# Reading a nanobody interface on a fungal methyltransferase

The target is an S-adenosyl-L-methionine-dependent methyltransferase from Leotiomycetes, possibly one domain of it: MEANMPILGMFPFATLKDQVEKEPERPFIVDVGGGKGQAMLAIETECPKFFGGNVILEDLPIVIDSLKSEDLPGIEPTVHDIFTLQPVKNAHVYFLRRLLHDFYNPVCLEILKNIVPAMGSVFF

The starting binder is a 115-residue nanobody: EVQLVESGGGLVQTGDSLRLSCAASGSISILHRPAWFRQAPGKQRELVARVDSAGYERYADFAKVRFTISRDTAKQTVYLQMSSLRPEDTAVYYCAVTHRGQNYWGQGTQVTVSS

Here is the predicted structure of the unmutated complex.
Amino acid sequence: MEANMPILGMFPFATLKDQVEKEPERPFIVDVGGGKGQAMLAIETECPKFFGGNVILEDLPIVIDSLKSEDLPGIEPTVHDIFTLQPVKNAHVYFLRRLLHDFYNPVCLEILKNIVPAMGSVFF
Amino acid sequence: EVQLVESGGGLVQTGDSLRLSCAASGSISILHRPAWFRQAPGKQRELVARVDSAGYERYADFAKVRFTISRDTAKQTVYLQMSSLRPEDTAVYYCAVTHRGQNYWGQGTQVTVSS
């Protein structure tokens, strides 16, 4: 199964185990605008220790600075403004599920335009 | 800017031990997800060992009995202790760390194991 981004609805993350383990240089999941990381904590229950993959939780400074590392084992909090180019390249998954619910279509398109280049090492 | 410099490689005989070191300097003062990779001629680069974000050590199957990853955060240094070396372990060994989802690589150190 090829990992696609962004993912809408429930995705069977456990099926990515072999892919994540065979490509250890790639980040596993980038949780774009992920808030307090609750979605990633839920995914870990199906993906024990994230299969050793790197999980990055992105949000604005006020959100990231409020987080306690003991609440997010195995998750790397990182400041990122969703309206600027996605800095994390070539992740297996870019997770946007709850982010796009908060914005109407022209804003969602702008957000997506900033993520596609990060995926871009997969050329035509 | 992160700079990683590997050392400790060289020519050794089958059965020898060797300790690789990786010194980190520059703008990153914390070693996140430190790892060792290796690349033999004509092969893809492969993971040898990593300490994941939760602090667990992961090893490739060929390494999990014979190699040990460790780190000294005070010295900003990552180590790979290699024992019972075999000709198949001949490769360039790379140190890597991860910061904000990006990998930072050293230039590599050559390990050559003769029979």

The site consists mostly of target loops, including Pro24, Glu25, Lys49 to Asn54, Pro73, Gly74 and Pro87, with Glu44 from a helix and Glu76 and Thr78 from a strand. The nanobody meets it with all three CDRs and several framework residues. Numbering runs sequentially along each chain and follows no antibody scheme.

All structures and binding changes here come from a computer model that rates predicted interfaces, and none is measured. Each trial makes substitutions in the best design so far, called the template, which is replaced only when a variant beats it.

## Trial 1

Q: What do A54L in CDR2 and T98S in CDR3 do to the starting design?

A: They are predicted to improve binding, and both enter the template. The binder's Ala54 only grazes the target's Gly74, whereas leucine reaches far enough to lie against Lys49, Pro73 and Gly74. Position 98 skims the target's Asn54 as either threonine or serine, and the binder's Arg58 loses its salt bridge to Glu21. The added nonpolar packing is the likely benefit, although the substitutions are not tested separately.

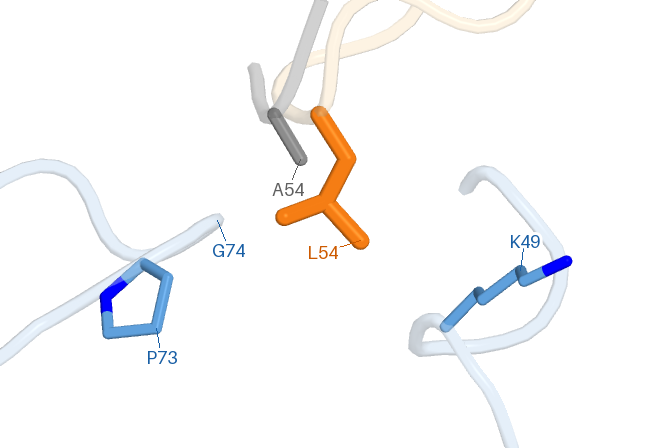
A54L beside the target's Lys49, Pro73 and Gly74, with the old side chain gray, the new one orange and target residues blue. Dashes in these pictures mark polar contacts in a single prediction; the text counts only contacts that most of the models share.

## Trial 2

Q: How does the template respond to H32F in CDR1 with Y56E in CDR2?

A: Predicted binding is about the same, so neither is kept. The binder's His32 hardly meets the target's Asn54 and Glu76, while phenylalanine rests on Glu76. Glutamate at 56 retains the tyrosine's packing on the target's Lys49 and adds a salt bridge. New contacts evidently need not add up to a gain.

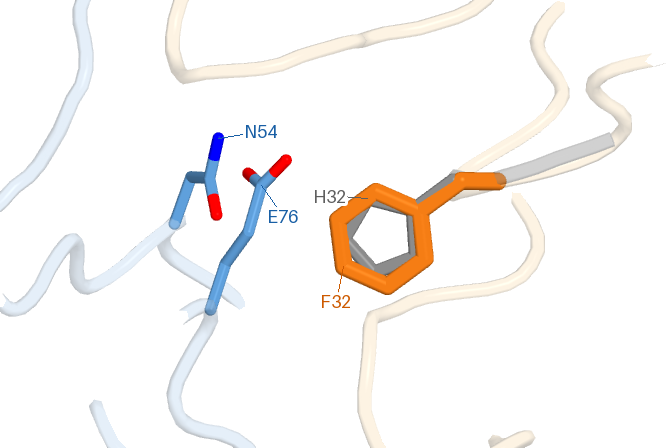
H32F with the target's Asn54 and Glu76.

## Trial 3

Q: Suppose H32F is paired with N103W in CDR3?

A: The variant is far inferior by the score, and the model cannot place it with confidence. In the template, the binder's Asn103 hydrogen-bonds to the backbone of the target's Glu25. Since H32F was tolerated alongside Y56E, suspicion falls on the tryptophan, which is much bulkier than that small amide.

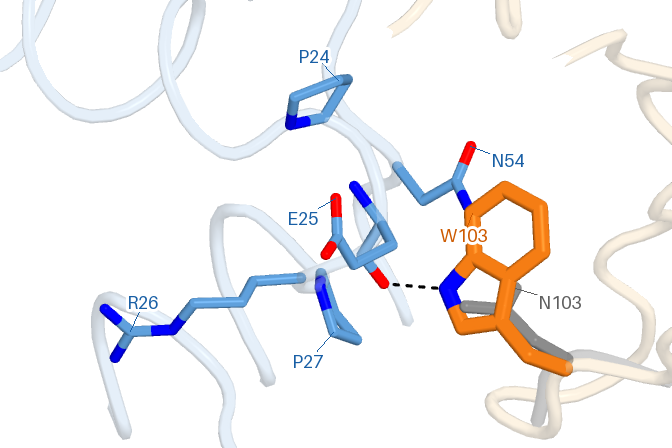
N103W with the target's Pro24, Glu25, Arg26, Pro27 and Asn54.

## Trial 4

Q: What if R58N in CDR2 joins H32F and N103W?

A: This design is predicted to bind much more weakly than the template, again without a reliable pose. The binder's Arg58 normally lies against the target's Gly52, and asparagine has less reach. The other two substitutions already fare badly together, so little can be learned about position 58.

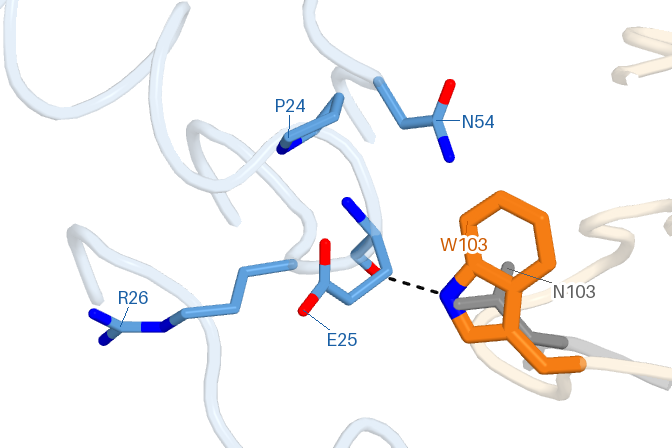
N103W near the target's Pro24, Glu25, Arg26 and Asn54.

## Trial 5

Q: How do Y56E, R100Q in CDR3 and N103W fare together?

A: They are predicted to impair binding severely. Locally, the contacts look sound. The binder's Glu56 pairs with Lys49, Gln100 keeps the backbone hydrogen bond to Glu76 and packs on Thr78, and Trp103 both bonds to and packs on Glu25. Its Ser53 and Ser98 even gain hydrogen bonds, to the target's Gly74 backbone and Asn54.

However, the binder's Arg33 and Arg50 lose their bonds to the backbones of the target's Gly52 and Pro24. Making room for tryptophan may shift the nanobody off these anchors.

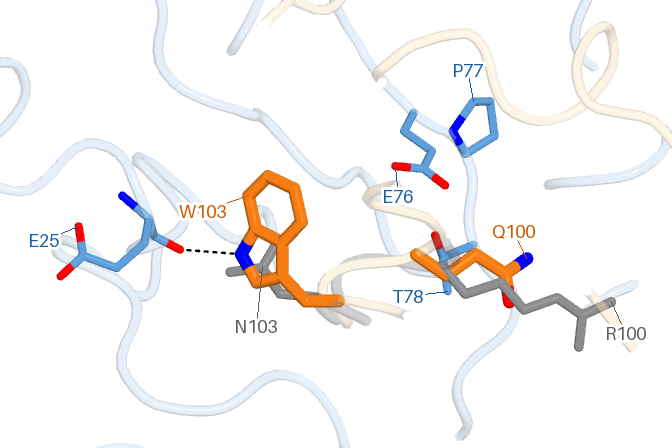
R100Q and N103W with the target's Glu25, Glu76, Pro77 and Thr78.

## Trial 6

Q: What follows from R33I in CDR1 together with N103W?

A: Predicted binding is far worse, and no dependable complex emerges. The template's Arg33 hydrogen-bonds to the target's Gly52 backbone and lies along Gly53 and Asn54. Isoleucine's side chain cannot donate that bond, but with Trp103 also present the blame cannot be divided.

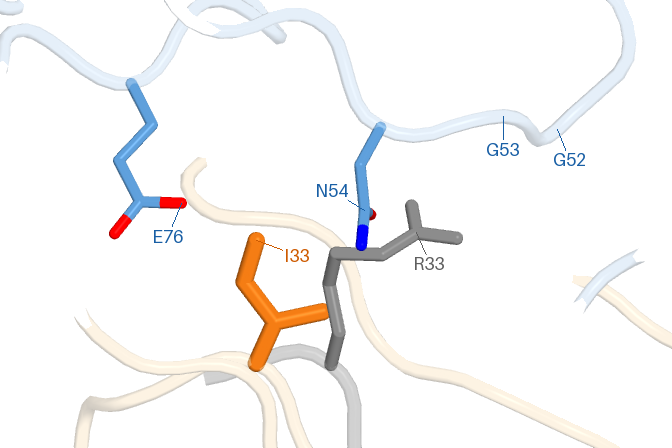
R33I with the target's Gly52, Gly53, Asn54 and Glu76.

## Trial 7

Q: What happens with two phenylalanines, H32F and D52F in CDR2?

A: By the score the pair is greatly inferior, and its placement is uncertain. The binder's Asp52 sits against the target's Gly52, where a large ring may not fit. The earlier tolerance of H32F makes D52F the likelier cause.

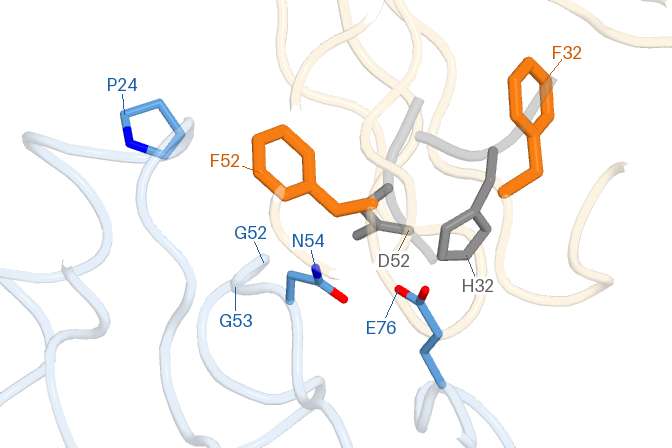
D52F and H32F with the target's Pro24, Gly52, Gly53, Asn54 and Glu76.

## Trial 8

Q: Where does the combination of Y56E, R58N and R100Q lead?

A: It is predicted to bind more weakly. The binder's Glu56 forms its salt bridge with Lys49, and Gln100 preserves the bond to Glu76, which uses the binder's backbone and so needs no arginine. Asn58, though, makes no lasting contact where arginine leaned on the target's Gly52. That lost packing is a plausible cause.

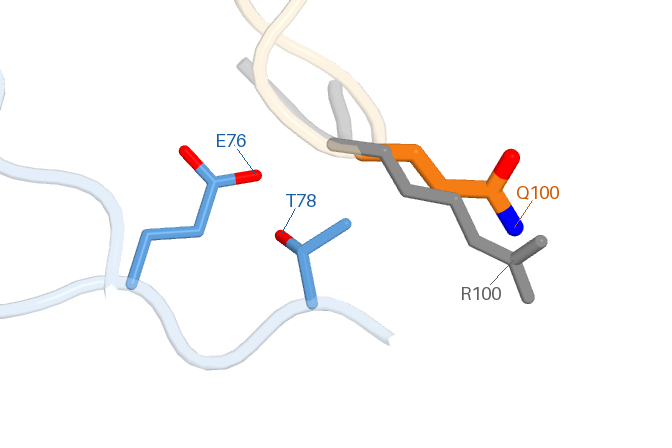
R100Q beside the target's Glu76 and Thr78.

## Trial 9

Q: What is the effect of L54N and Y56L, both in CDR2?

A: The variant is predicted to bind far worse, with no trustworthy pose. The template's Leu54 covers the target's Lys49, Pro73 and Gly74, while its Tyr56 also rests on Lys49. Polar asparagine probably suits that patch poorly, and leucine at 56 offers the lysine neither a ring nor a charge. Either could matter.

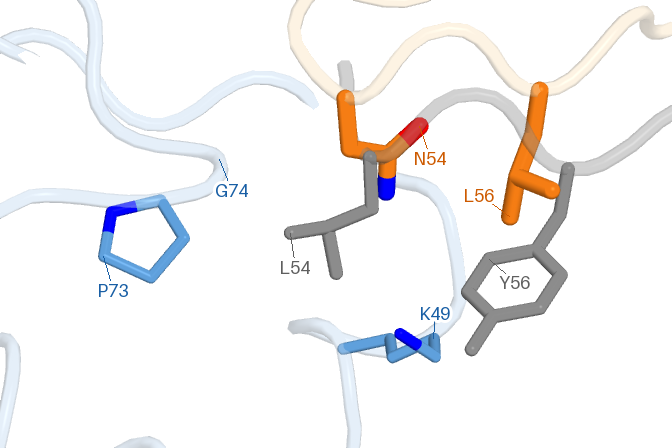
L54N and Y56L with the target's Lys49, Pro73 and Gly74.

## Trial 10

Q: Consider R33K, R100F and N103D: how does this set compare?

A: It is predicted to impair binding heavily, and the model settles on no convincing arrangement. All three binder positions hydrogen-bond to the target in the template. Lysine keeps the charge at 33 but lacks arginine's flat, multi-donor tip. Phenylalanine puts a ring near the target's Glu76, and aspartate brings negative charge toward its Glu25 while removing a side-chain donor. Their shares are unknown.

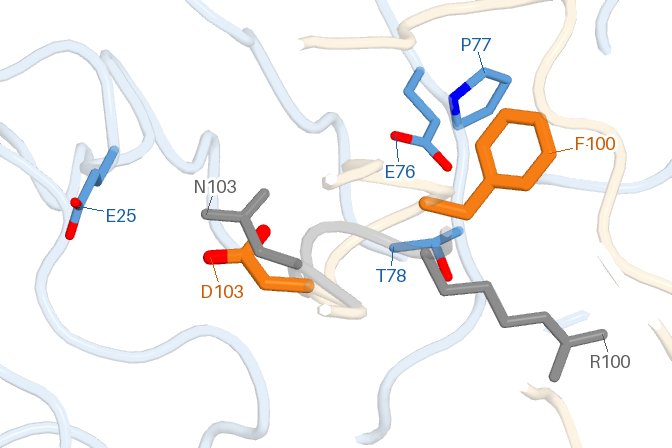
R100F and N103D, laid onto the template's pose, with the target's Glu25, Glu76, Pro77 and Thr78.

## Trial 11

Q: What about R33G and Y56K, with G101Y in CDR3?

A: Much weaker binding is predicted, with the pose left unresolved. Glycine removes the side chain that bonds to the target's Gly52, and lysine at 56 would face the like-charged Lys49. The binder's Gly101 lies just within reach of the target's Pro27, Asn54, Ile56, Glu76 and Val88, so tyrosine may be crowded there.

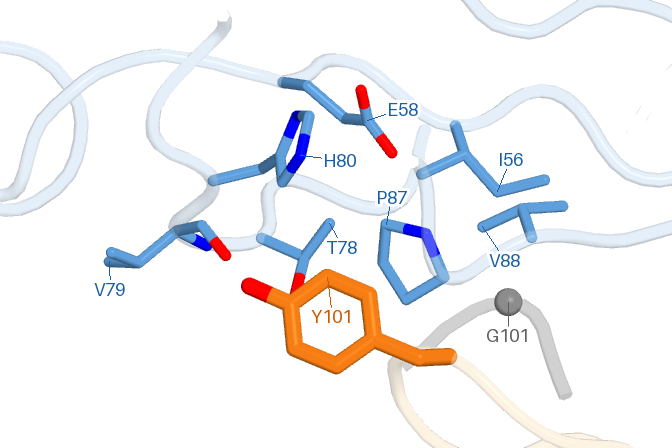
G101Y, laid onto the template's pose, with the target's Ile56, Glu58, Thr78, Val79, His80, Pro87 and Val88.

## Trial 12

Q: How do two tryptophans, L54W and Y56W, perform?

A: They are far inferior by the score. Yet the binder's Trp54 keeps leucine's contacts, extends to the target's Glu44 and Phe50, and hydrogen-bonds to the Lys49 backbone. Trp56 packs on Lys49 as tyrosine did. The contacts do not explain this result, although two large rings so close together could strain the loop.

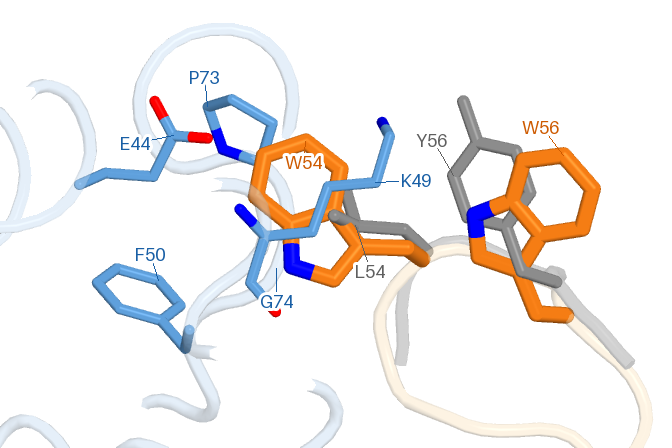
L54W and Y56W with the target's Glu44, Lys49, Phe50, Pro73 and Gly74.

## Trial 13

Q: What comes of R50W and S53Y in CDR2?

A: The design is predicted to bind much worse and cannot be docked with confidence. In the template, Arg50 donates a hydrogen bond to the target's Pro24 backbone, and little Ser53 sits against Gly74. Tryptophan may be unable to reproduce the bond, and tyrosine may be too large for such a close approach.

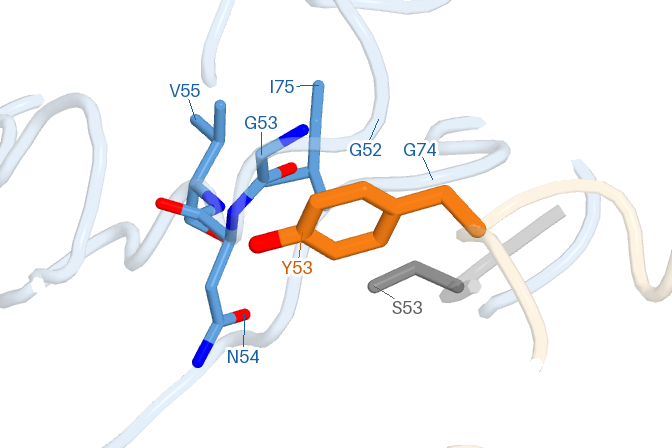
S53Y, laid onto the template's pose, with the target's Gly52 to Val55, Gly74 and Ile75.

## Trial 14

Q: How does the binder take R33K with D52S?

A: Predicted binding is sharply impaired, and no credible pose remains. Both original residues touch the target's Gly52. Lysine preserves a positive charge and serine stays small and polar, so this spot may need arginine's exact geometry, aspartate's carboxylate, or both.

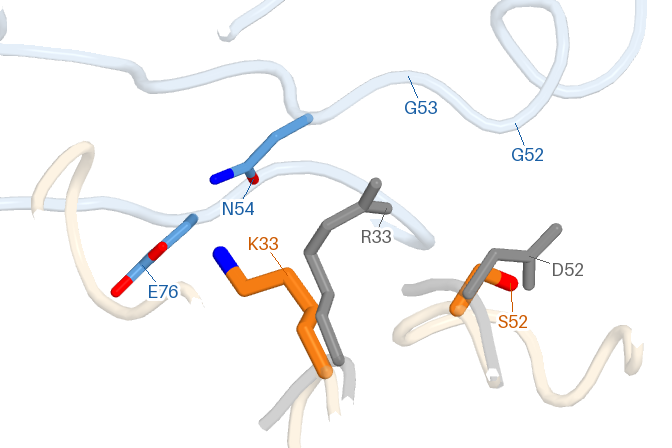
R33K and D52S, laid onto the template's pose, with the target's Gly52, Gly53, Asn54 and Glu76.

## Trial 15

Q: And R33N with Q102K in CDR3?

A: This variant is predicted to bind far more weakly, its orientation in doubt. The template's Gln102 only brushes the target's Pro87, so the larger direct loss is probably Arg33. Asparagine can donate a hydrogen bond but may fall short of the target's Gly52. Every replacement of Arg33 has fared badly, though always in company.

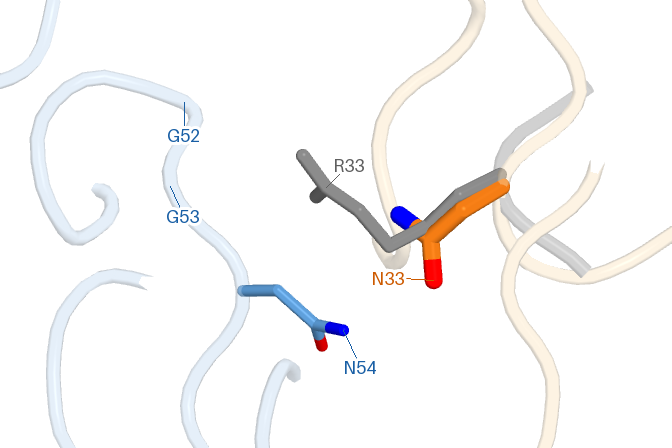
R33N, laid onto the template's pose, with the target's Gly52, Gly53 and Asn54.

## Trial 16

Q: What do L54F, Y56E and R100Q achieve together?

A: They are predicted to bind more tightly than the template, and all three are carried forward. The binder's Phe54 keeps leucine's contacts with Lys49, Pro73 and Gly74 and adds Glu44 and Phe50. Glu56 forms the salt bridge to Lys49, Gln100 retains the backbone bond to Glu76, and Gln102 gains a hydrogen bond to the target's Pro87 backbone.

Y56E and R100Q also appear in trials 5 and 8, which suggests that their partners decide those losses. Here phenylalanine plausibly fills the patch with less bulk than tryptophan, though its contribution is not isolated.

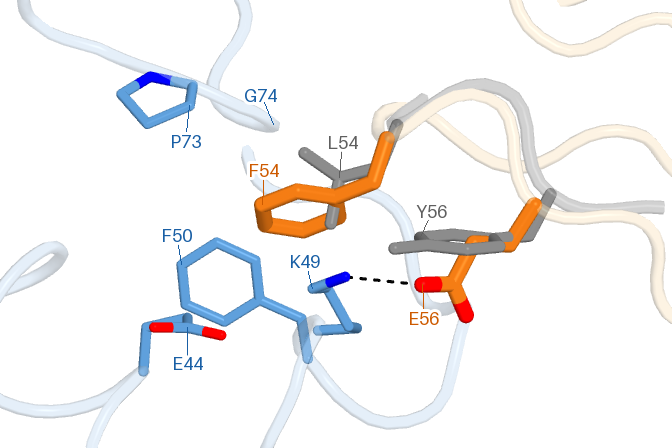
L54F and Y56E with the target's Glu44, Lys49, Phe50, Pro73 and Gly74.

## Trial 17

Q: What do D52N and G101R do to this template?

A: They make it far inferior by the score, with no well-defined complex. The binder's Asp52 now only skims the target's Gly52, and asparagine keeps its shape while dropping its charge. Arginine at 101, like tyrosine earlier, adds bulk where glycine lies close to the target's Pro27, Ile56 and Val88. Crowding is plausible, but the lost charge may also count.

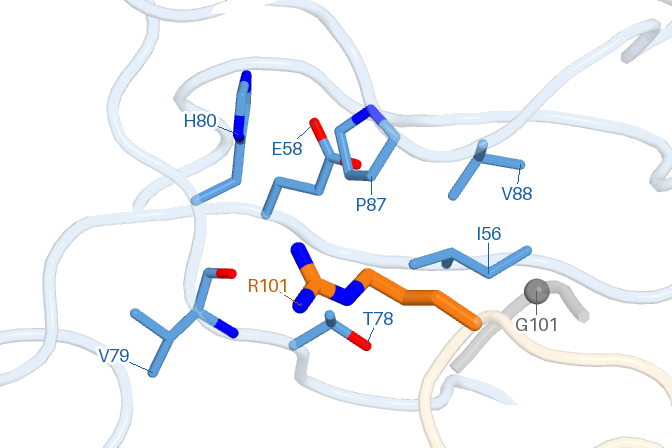
G101R, laid onto the template's pose, with the target's Ile56, Glu58, Thr78, Val79, His80, Pro87 and Val88.

## Trial 18

Q: What results from F54G, E56G and Q102E?

A: The set is predicted to impair binding greatly, leaving the pose uncertain. The glycines remove the ring that covers the target's Phe50 and Pro73 and the carboxylate that pairs with Lys49, and they may loosen CDR2. Glutamate at 102 also lacks the amide donor that probably serves the target's Pro87 backbone.

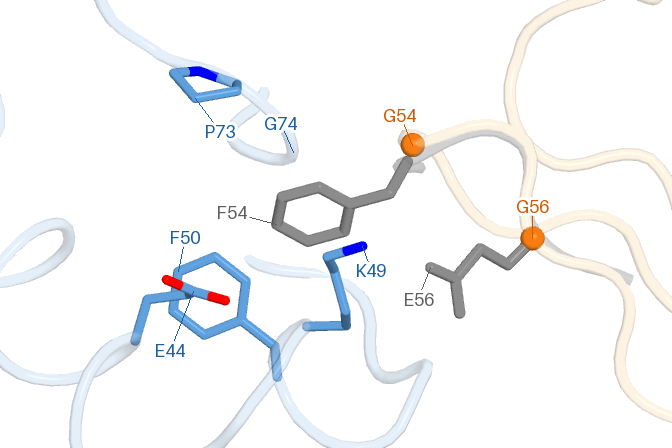
F54G and E56G, laid onto the template's pose, with the target's Glu44, Lys49, Phe50, Pro73 and Gly74.

## The final design and what the target wants

The best design comes from trial 16 and differs from the start by A54F, Y56E, T98S and R100Q. It is predicted to bind far better than the starting nanobody, with a confidently modelled interface.

Its sequence is: EVQLVESGGGLVQTGDSLRLSCAASGSISILHRPAWFRQAPGKQRELVARVDSFGEERYADFAKVRFTISRDTAKQTVYLQMSSLRPEDTAVYYCAVSHQGQNYWGQGTQVTVSS

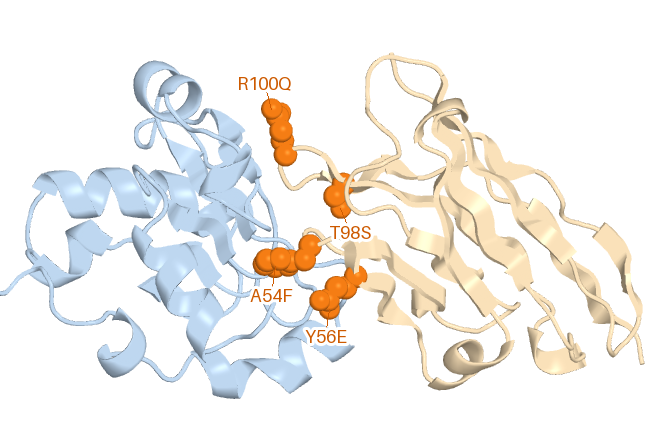
The whole final complex, with the target pale blue, the binder pale orange and the side chains that differ from the start as orange spheres.

The predictions favor a hydrophobic side chain at binder position 54, with phenylalanine in the best design spanning the target's Glu44, Lys49, Phe50, Pro73 and Gly74. Glutamate at 56 complements Lys49, although tyrosine also serves. Position 100 bonds through its backbone and accepts glutamine or arginine.

They also favor keeping the donors that meet the target's loop backbone: Arg33 to Gly52, Arg50 to Pro24, Gln102 to Pro87 and Asn103 to Glu25. The binder's Arg58 supplies packing on Gly52. Its framework residues, never varied here, hold the remaining edge, with Phe37, Trp105 and a salt bridge from Arg45 on the target's Glu25, and Leu47 on Pro24.

Because substitutions always come in groups, the warnings are inferences. The predictions argue against replacing the binder's Arg33 or Asp52, shortening Arg58, enlarging Ser53 or Gly101, putting glycine or asparagine at 54, and using tryptophan at 103 or at both 54 and 56. Extra packing appears useful here only when the existing backbone hydrogen bonds survive, and even then it is no guarantee.